Side-chain replacements in a nanobody directed at a MobA-like NTP transferase domain

A loop tryptophan, with a glutamate and two prolines close by in sequence, marks the site studied here on a MobA-like NTP transferase domain-containing protein from unclassified Euryarchaeota. The binder is a nanobody of 113 residues. All structures, and every gain, loss or lack of change in binding, are computed estimates rather than measurements.

Target sequence: MMIMTTYVILAGGKSSRMKQDKSMMKRGTNRIYQLCKSMGKSSIITLCGDESRIDFFEGEVWPDPTGLRGALDVIKWCFNNIEDRIQLIPCDAFNLEKEALRWLDTFDNATPVDYLGNRQPLLSVISDKEKIDFSANDIRGLFSNIPSVVNEKIAGQFNNFNTEDDLSKLGQSSS

Starting nanobody: QVQLVESGGGLVQPGRSLRLSCAASGYNVGGRYMAWYRQAPGKQRELVASIIIGSSPKYADSVKGRFTISRDNGKNTVYLQMNSLKPEDTAVYYCNVGNNIYWGQGTQVTVSS

Predicted starting complex, target first:
Amino acid sequence: MMIMTTYVILAGGKSSRMKQDKSMMKRGTNRIYQLCKSMGKSSIITLCGDESRIDFFEGEVWPDPTGLRGALDVIKWCFNNIEDRIQLIPCDAFNLEKEALRWLDTFDNATPVDYLGNRQPLLSVISDKEKIDFSANDIRGLFSNIPSVVNEKIAGQFNNFNTEDDLSKLGQSSS
Amino acid sequence: QVQLVESGGGLVQPGRSLRLSCAASGYNVGGRYMAWYRQAPGKQRELVASIIIGSSPKYADSVKGRFTISRDNGKNTVYLQMNSLKPEDTAVYYCNVGNNIYWGQGTQVTVSS
Repeated sequence: MMIMTTYVILAGGKSSRMKQDKSMMKRGTNRIYQLCKSMGKSSIITLCGDESRIDFFEGEVWPDPTGLRGALDVIKWCFNNIEDRIQLIPCDAFNLEKEALRWLDTFDNATPVDYLGNRQPLLSVISDKEKIDFSANDIRGLFSNIPSVVNEKIAGQFNNFNTEDDLSKLGQSSS
Repeated sequence: QVQLVESGGGLVQPGRSLRLSCAASGYNVGGRYMAWYRQAPGKQRELVASIIIGSSPKYADSVKGRFTISRDNGKNTVYLQMNSLKPEDTAVYYCNVGNNIYWGQGTQVTVSS
């Protein structure tokens, strides 16, 4: 095995878009798991946040380590403790398909850009952990040294918005 | 192919100790998530203890101070040391690697006078 990629599905976040519908979160995360499984020989780990949610998801599921506060700390922990090349995937990547994952596989280190022109750090692929800015205070800063990559034909696969409300909020605020 | 084999269960009197072992093959226990669960008759399977790299072990409140999870990466084995056993600890004990597919057969622990 020459290069091992671990897919890390982030399913422990505090995003309000999915917390109201446990069935939607389960289906979304399990769809991502099946998508990753279809890629073949990769290791797949779902980070589920609280340990009570371990049985909620398919495949290998880990709770967040004790004492970590929010997605930033969990992602830093992943880069410090998983030696493989890492592909991050948020559980709300509703538009992600196999074509996008195959494309991301062609890069050593990359953060994709969605069809609105925004970087999607939670879809980053990282081989070289030394390029991560562990001193950063937010997720955007964590990946500040990682190249943006653009593929206009598949950029929509990197968006996590399926509703008009989400798009309106982006157009009004960058926060 | 992942295989998990639990051993070390038995019938013991209250207050005694047992050490459970989970031998893994096809899965490297070092650097990954491992857990012990238990299931008593008529009850749901519950988490007893877990261990993950970069963090302290975690325990159910009912076993804190009495049970200790540990691992031996050289033997690819996870242990559960169970001290001061109580009748309420009677259950089939399972090790797991954080999934709903790879469960062992379990090992019975019975605590009775």

Numbering is sequential along each chain and follows no antibody scheme. In the starting complex, binder R32 and Y33 in CDR1 and I52 in CDR2 gather around the tryptophan, target W62. Binder R32 and K58 form salt bridges with target E60 and E51, respectively, and CDR2 also reaches the target's helical residues W77 and N81. Each mutant is built from and compared with the parent, meaning the best design so far.

Y33K/N100Q replaces a binder tyrosine lying against target W62 and P63, and a CDR3 asparagine that grazes target F57 and G59. In the prediction, the pair seems to hurt binding, and the parent stays. The mutant cannot be placed reliably on the target. Trading an aromatic ring for a charge beside tryptophan and proline is a plausible cause, although the two replacements are not separated.

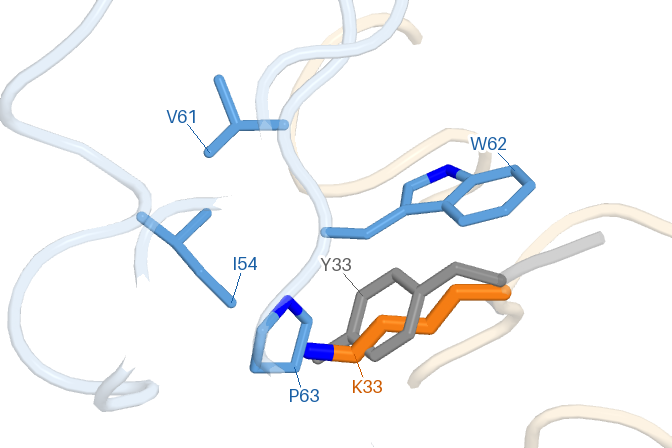
Binder Y33K overlaid on the parent's pose near target W62 and P63, with the old side chain gray, the new one orange and target residues blue. The close-ups each come from a single predicted structure, whose polar contacts are dashed; only those that persist from model to model count as bonds in the text.

I53L/G98R alters two binder residues that hydrogen bond through their backbones: I53 to target W77, while also touching N81, and G98 in CDR3 to the backbone of target V61. This mutant is dropped, as its predicted binding is far worse. No dependable complex emerges. Arginine may not fit where the two main chains meet, but I53L could also contribute.

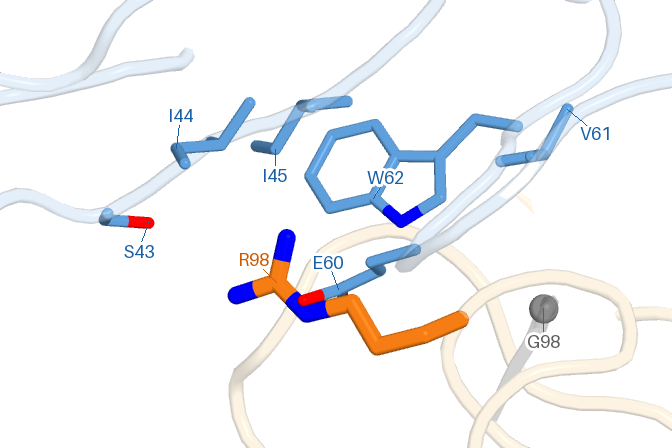
Binder G98R overlaid on the parent's pose beside target E60, V61 and W62.

I52L moves the branch point of a binder side chain that rests against target W62 and W77. The model returns improved binding, and the mutant becomes the parent. L52 keeps both tryptophans and also reaches target P65. Elsewhere, binder Y33 and S50 gain hydrogen bonds to target E51, and binder S55 gains one to target T66. Leucine probably fits this nonpolar patch better and lets its neighbors settle against their polar partners.

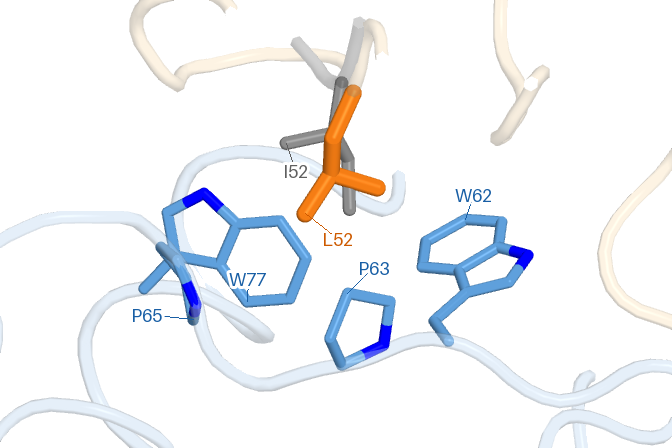
Binder I52L among target W62, P63, P65 and W77.

G54V/N99D changes a CDR2 glycine that lightly brushes target W77 and N81, and a CDR3 asparagine lying against target G59. This form is predicted to perform far worse than the parent and is set aside. Its position on the target is uncertain. Valine might crowd the helix or strain the binder loop, while aspartate would bring negative charge near target E60.

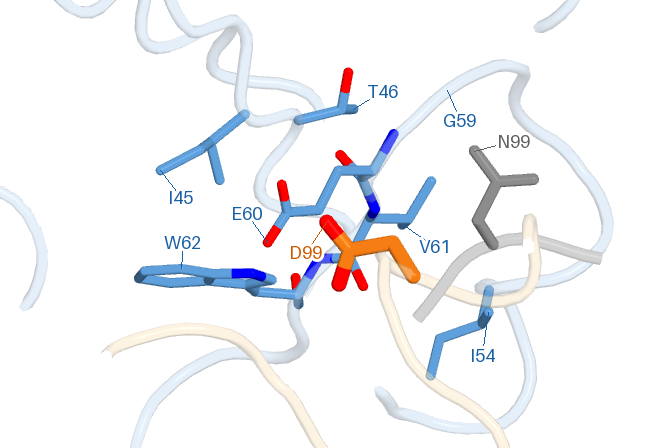
Binder N99D overlaid on the parent's pose near target G59, E60 and V61.

I101Y puts an aromatic ring at a CDR3 position with no consistent target contact. The mutant is expected to bind about as strongly as the parent and is not carried forward. The tyrosine finds no lasting partner either, which probably explains the neutral result.

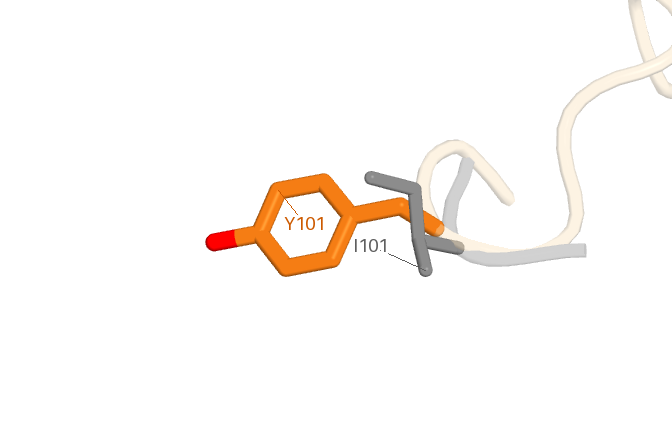
Binder I101Y, with no target residue close enough to be drawn.

G54N/K58N replaces the binder glycine beside target W77 and N81, along with a CDR2 lysine that, in this parent, touches target T66 and hydrogen bonds to the backbone of D64. The modelled binder holds the target far more loosely than the parent does, so neither replacement is kept. No trustworthy pose is available. Both mutants that give position 54 a side chain fare badly, suggesting a need for glycine, but shortening the lysine could matter as much.

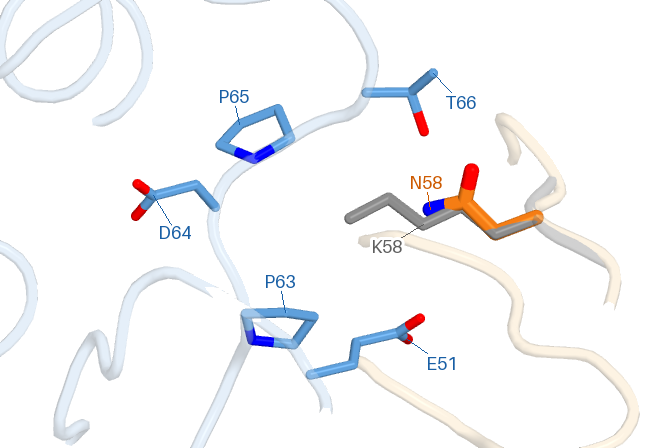
Binder K58N overlaid on the parent's pose near target E51, D64 and T66.

I53Y/N99Y introduces two tyrosines. In the parent, binder I53 touches target W62 and bonds through its backbone to W77, while binder N99 sits against target G59. The combination seems to hurt computed binding severely and is discarded. The model settles on no clear arrangement, so the contacts offer no explanation, though either ring may be too bulky.

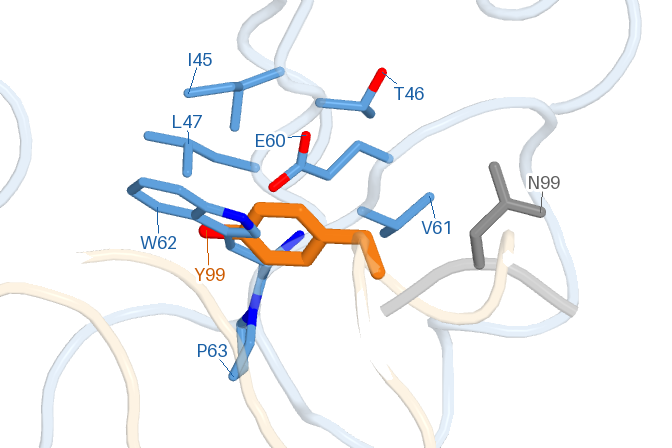
Binder N99Y overlaid on the parent's pose near target E60, V61 and W62.

N99G removes the binder side chain that meets target G59. This mutant is kept as the new parent, with better predicted binding. G99 only skims target I54 and V61, but binder I101 now lies against target G59, and binder R32 loses a hydrogen bond to target S43. The small, flexible glycine probably lets CDR3 reseat, which would also fit the poor results of the pairs containing aspartate or tyrosine here.

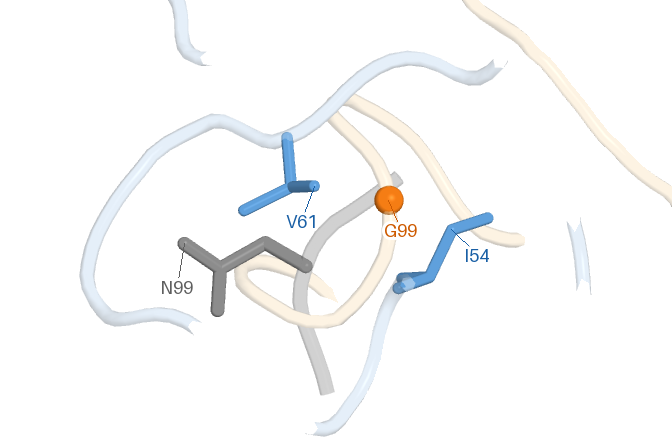
Binder N99G beside target I54 and V61, with the earlier binder overlaid on the mutant's pose.

G98D adds an acidic side chain to the binder glycine whose backbone pairs with that of target V61. The model indicates greatly impaired binding, and G98 is retained. No reliable complex is obtained. Since a positive side chain here also accompanied a large loss, limited room or backbone geometry is the likelier common cause, with repulsion from target E60 a possible extra cost for aspartate.

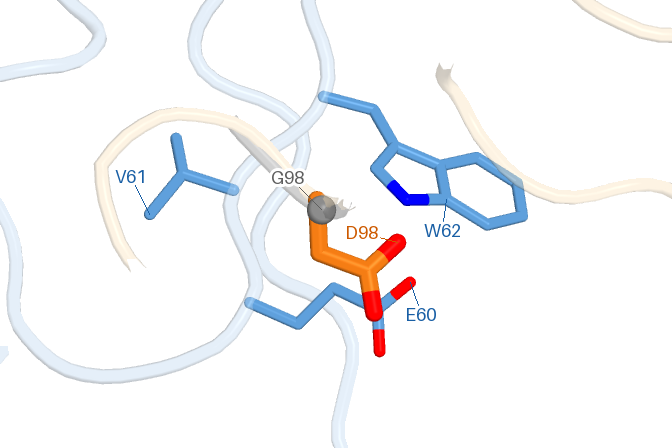
Binder G98D overlaid on the parent's pose beside target E60, V61 and W62.

Y27S/I101Y removes a CDR1 tyrosine that touches and hydrogen bonds to target E60, and enlarges binder I101, which now contacts target G59 and E60. This form is predicted to perform better than the parent, and both replacements are carried forward. S27 has no steady partner, while Y101 lies over target G59 and E60. The ring may be useful now that position 101 reaches the target, as it did not when I101Y was neutral. Removing Y27 could also be responsible, since neither replacement is tested alone in this parent.

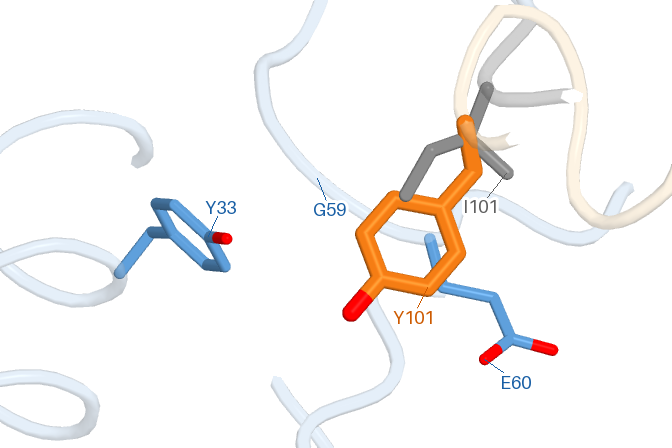
Binder I101Y with the target's Y33, G59 and E60.

Y33L replaces the binder ring that contacts target I54, W62 and P63 and hydrogen bonds to E51. The mutant is expected to bind far less strongly than the parent and is not adopted. Leucine still touches target W62 and P63 but loses I54 and the bond to E51. Nonpolar bulk alone appears insufficient, and the reach and hydroxyl of tyrosine probably both count.

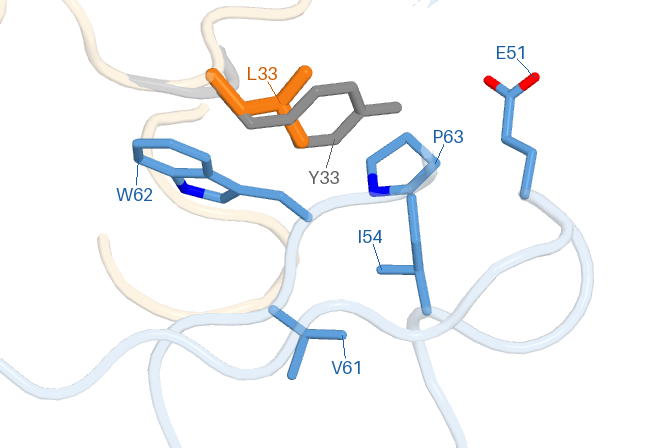
Binder Y33L among target E51, I54, W62 and P63.

N100H changes a binder asparagine that now hydrogen bonds to target D55. The modelled binder holds the target about as tightly as the parent does, so N100 stays. Histidine preserves the bond and also leans against D55. Either side chain can donate a hydrogen bond to a carboxylate, and the added contact apparently contributes little.

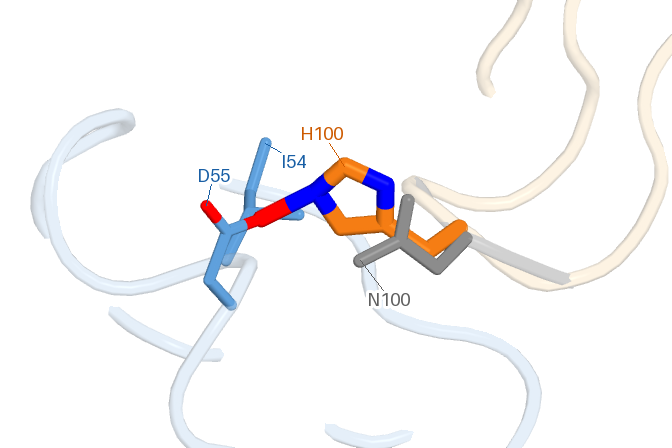
Binder N100H beside target I54 and D55.

R32N/Y33L changes adjacent CDR1 residues that both touch target W62. Binder R32 also forms the salt bridge with target E60, and binder Y33 meets target E51, I54 and P63. The pair seems to do great harm to predicted binding and is left behind. Its placement is unresolved. Y33L alone already causes a large loss, so the cost of removing the arginine cannot be judged.

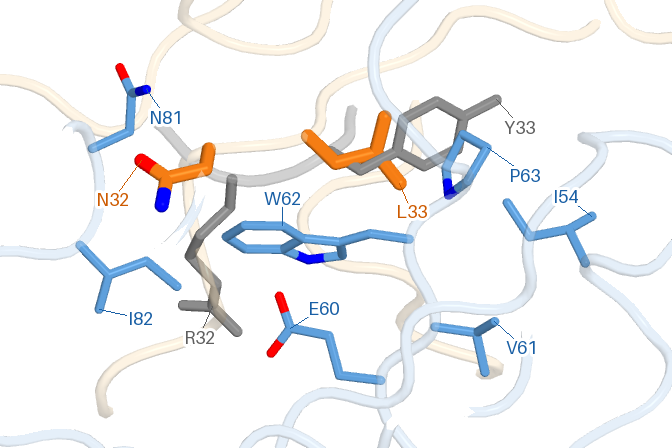
Binder R32N/Y33L overlaid on the parent's pose near target I54, E60, W62 and P63.

L52Y/N100S enlarges the binder leucine set among target W62, P65 and W77, and shortens the asparagine bonded to target D55. The mutant is dropped, with far worse computed binding. Y52 contacts target W62 and P63 and bonds to the P63 backbone, but leaves P65 and W77, while S100 only grazes target I54 and D55. Binder I53 now rests on target W77 without its backbone bond and loses N81, and binder S55 leaves target P65. New contacts from binder Y33 to target E51 and binder G54 to target T66 do not compensate. The larger ring plausibly displaces CDR2, though the lost bond to D55 may share the blame.

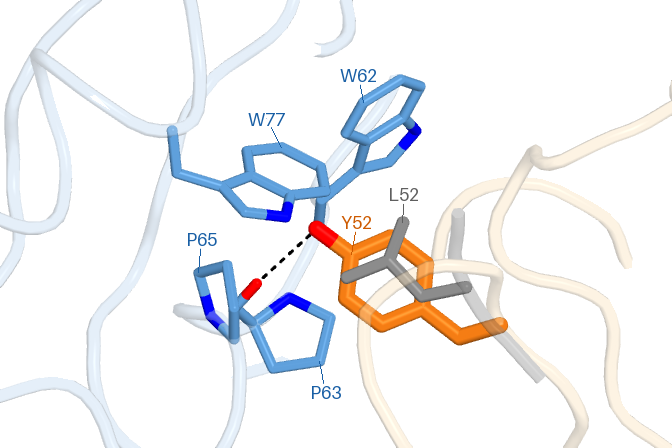
Binder L52Y among target W62, P63, P65 and W77.

R32K/I53Y replaces the binder arginine that engages target E60 and W62, and the isoleucine that meets target W77 and N81. The model reports sharply impaired binding, and the parent stands. No convincing pose is found. Lysine keeps the charge but lacks arginine's flat guanidinium group, and I53Y appears in an earlier unfavorable pair, so either could be responsible.

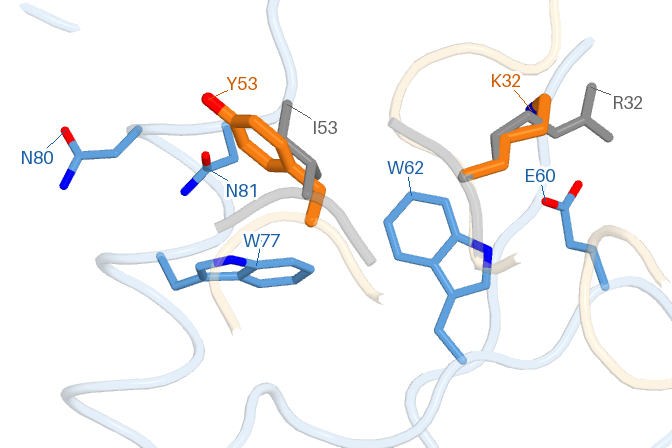
Binder R32K/I53Y overlaid on the parent's pose near target E60, W62, W77 and N81.

The best design overall is Y27S/I52L/N99G/I101Y. It is predicted to bind far better than the starting nanobody, and its interface is modelled with confidence.

Final nanobody: QVQLVESGGGLVQPGRSLRLSCAASGSNVGGRYMAWYRQAPGKQRELVASILIGSSPKYADSVKGRFTISRDNGKNTVYLQMNSLKPEDTAVYYCNVGGNYYWGQGTQVTVSS

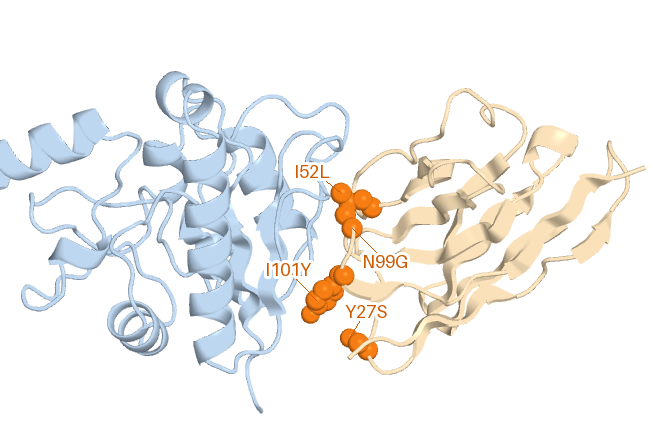
The whole final complex, with the target pale blue, the binder pale orange and side chains that differ from the start as orange spheres.

The predictions favor a binder that surrounds target W62 with closely fitted side chains: leucine at 52, reaching target P65 and W77, and tyrosine at 33, combining nonpolar contact with a hydrogen bond to target E51. Around this core, the target's acidic residues meet positive charges or hydrogen bond donors, with E60 paired to binder R32, E51 to binder S50 and K58, and D55 to asparagine or histidine at binder position 100. Binder I53 holds the helix at target W77 and N81, and binder S55 and S56 bond to target T66.

In CDR3, the predictions favor glycine at 98, for backbone pairing with target V61, and at 99. They also favor tyrosine at 101 over target G59 and E60 when it comes with serine at 27. The clearest things to avoid in the binder are leucine at 33 and aspartate at 98. Arginine at 98, tyrosine at 52 or 53, side chains at 54 and replacement of R32 or K58 also look unfavorable, although that evidence comes only from paired replacements.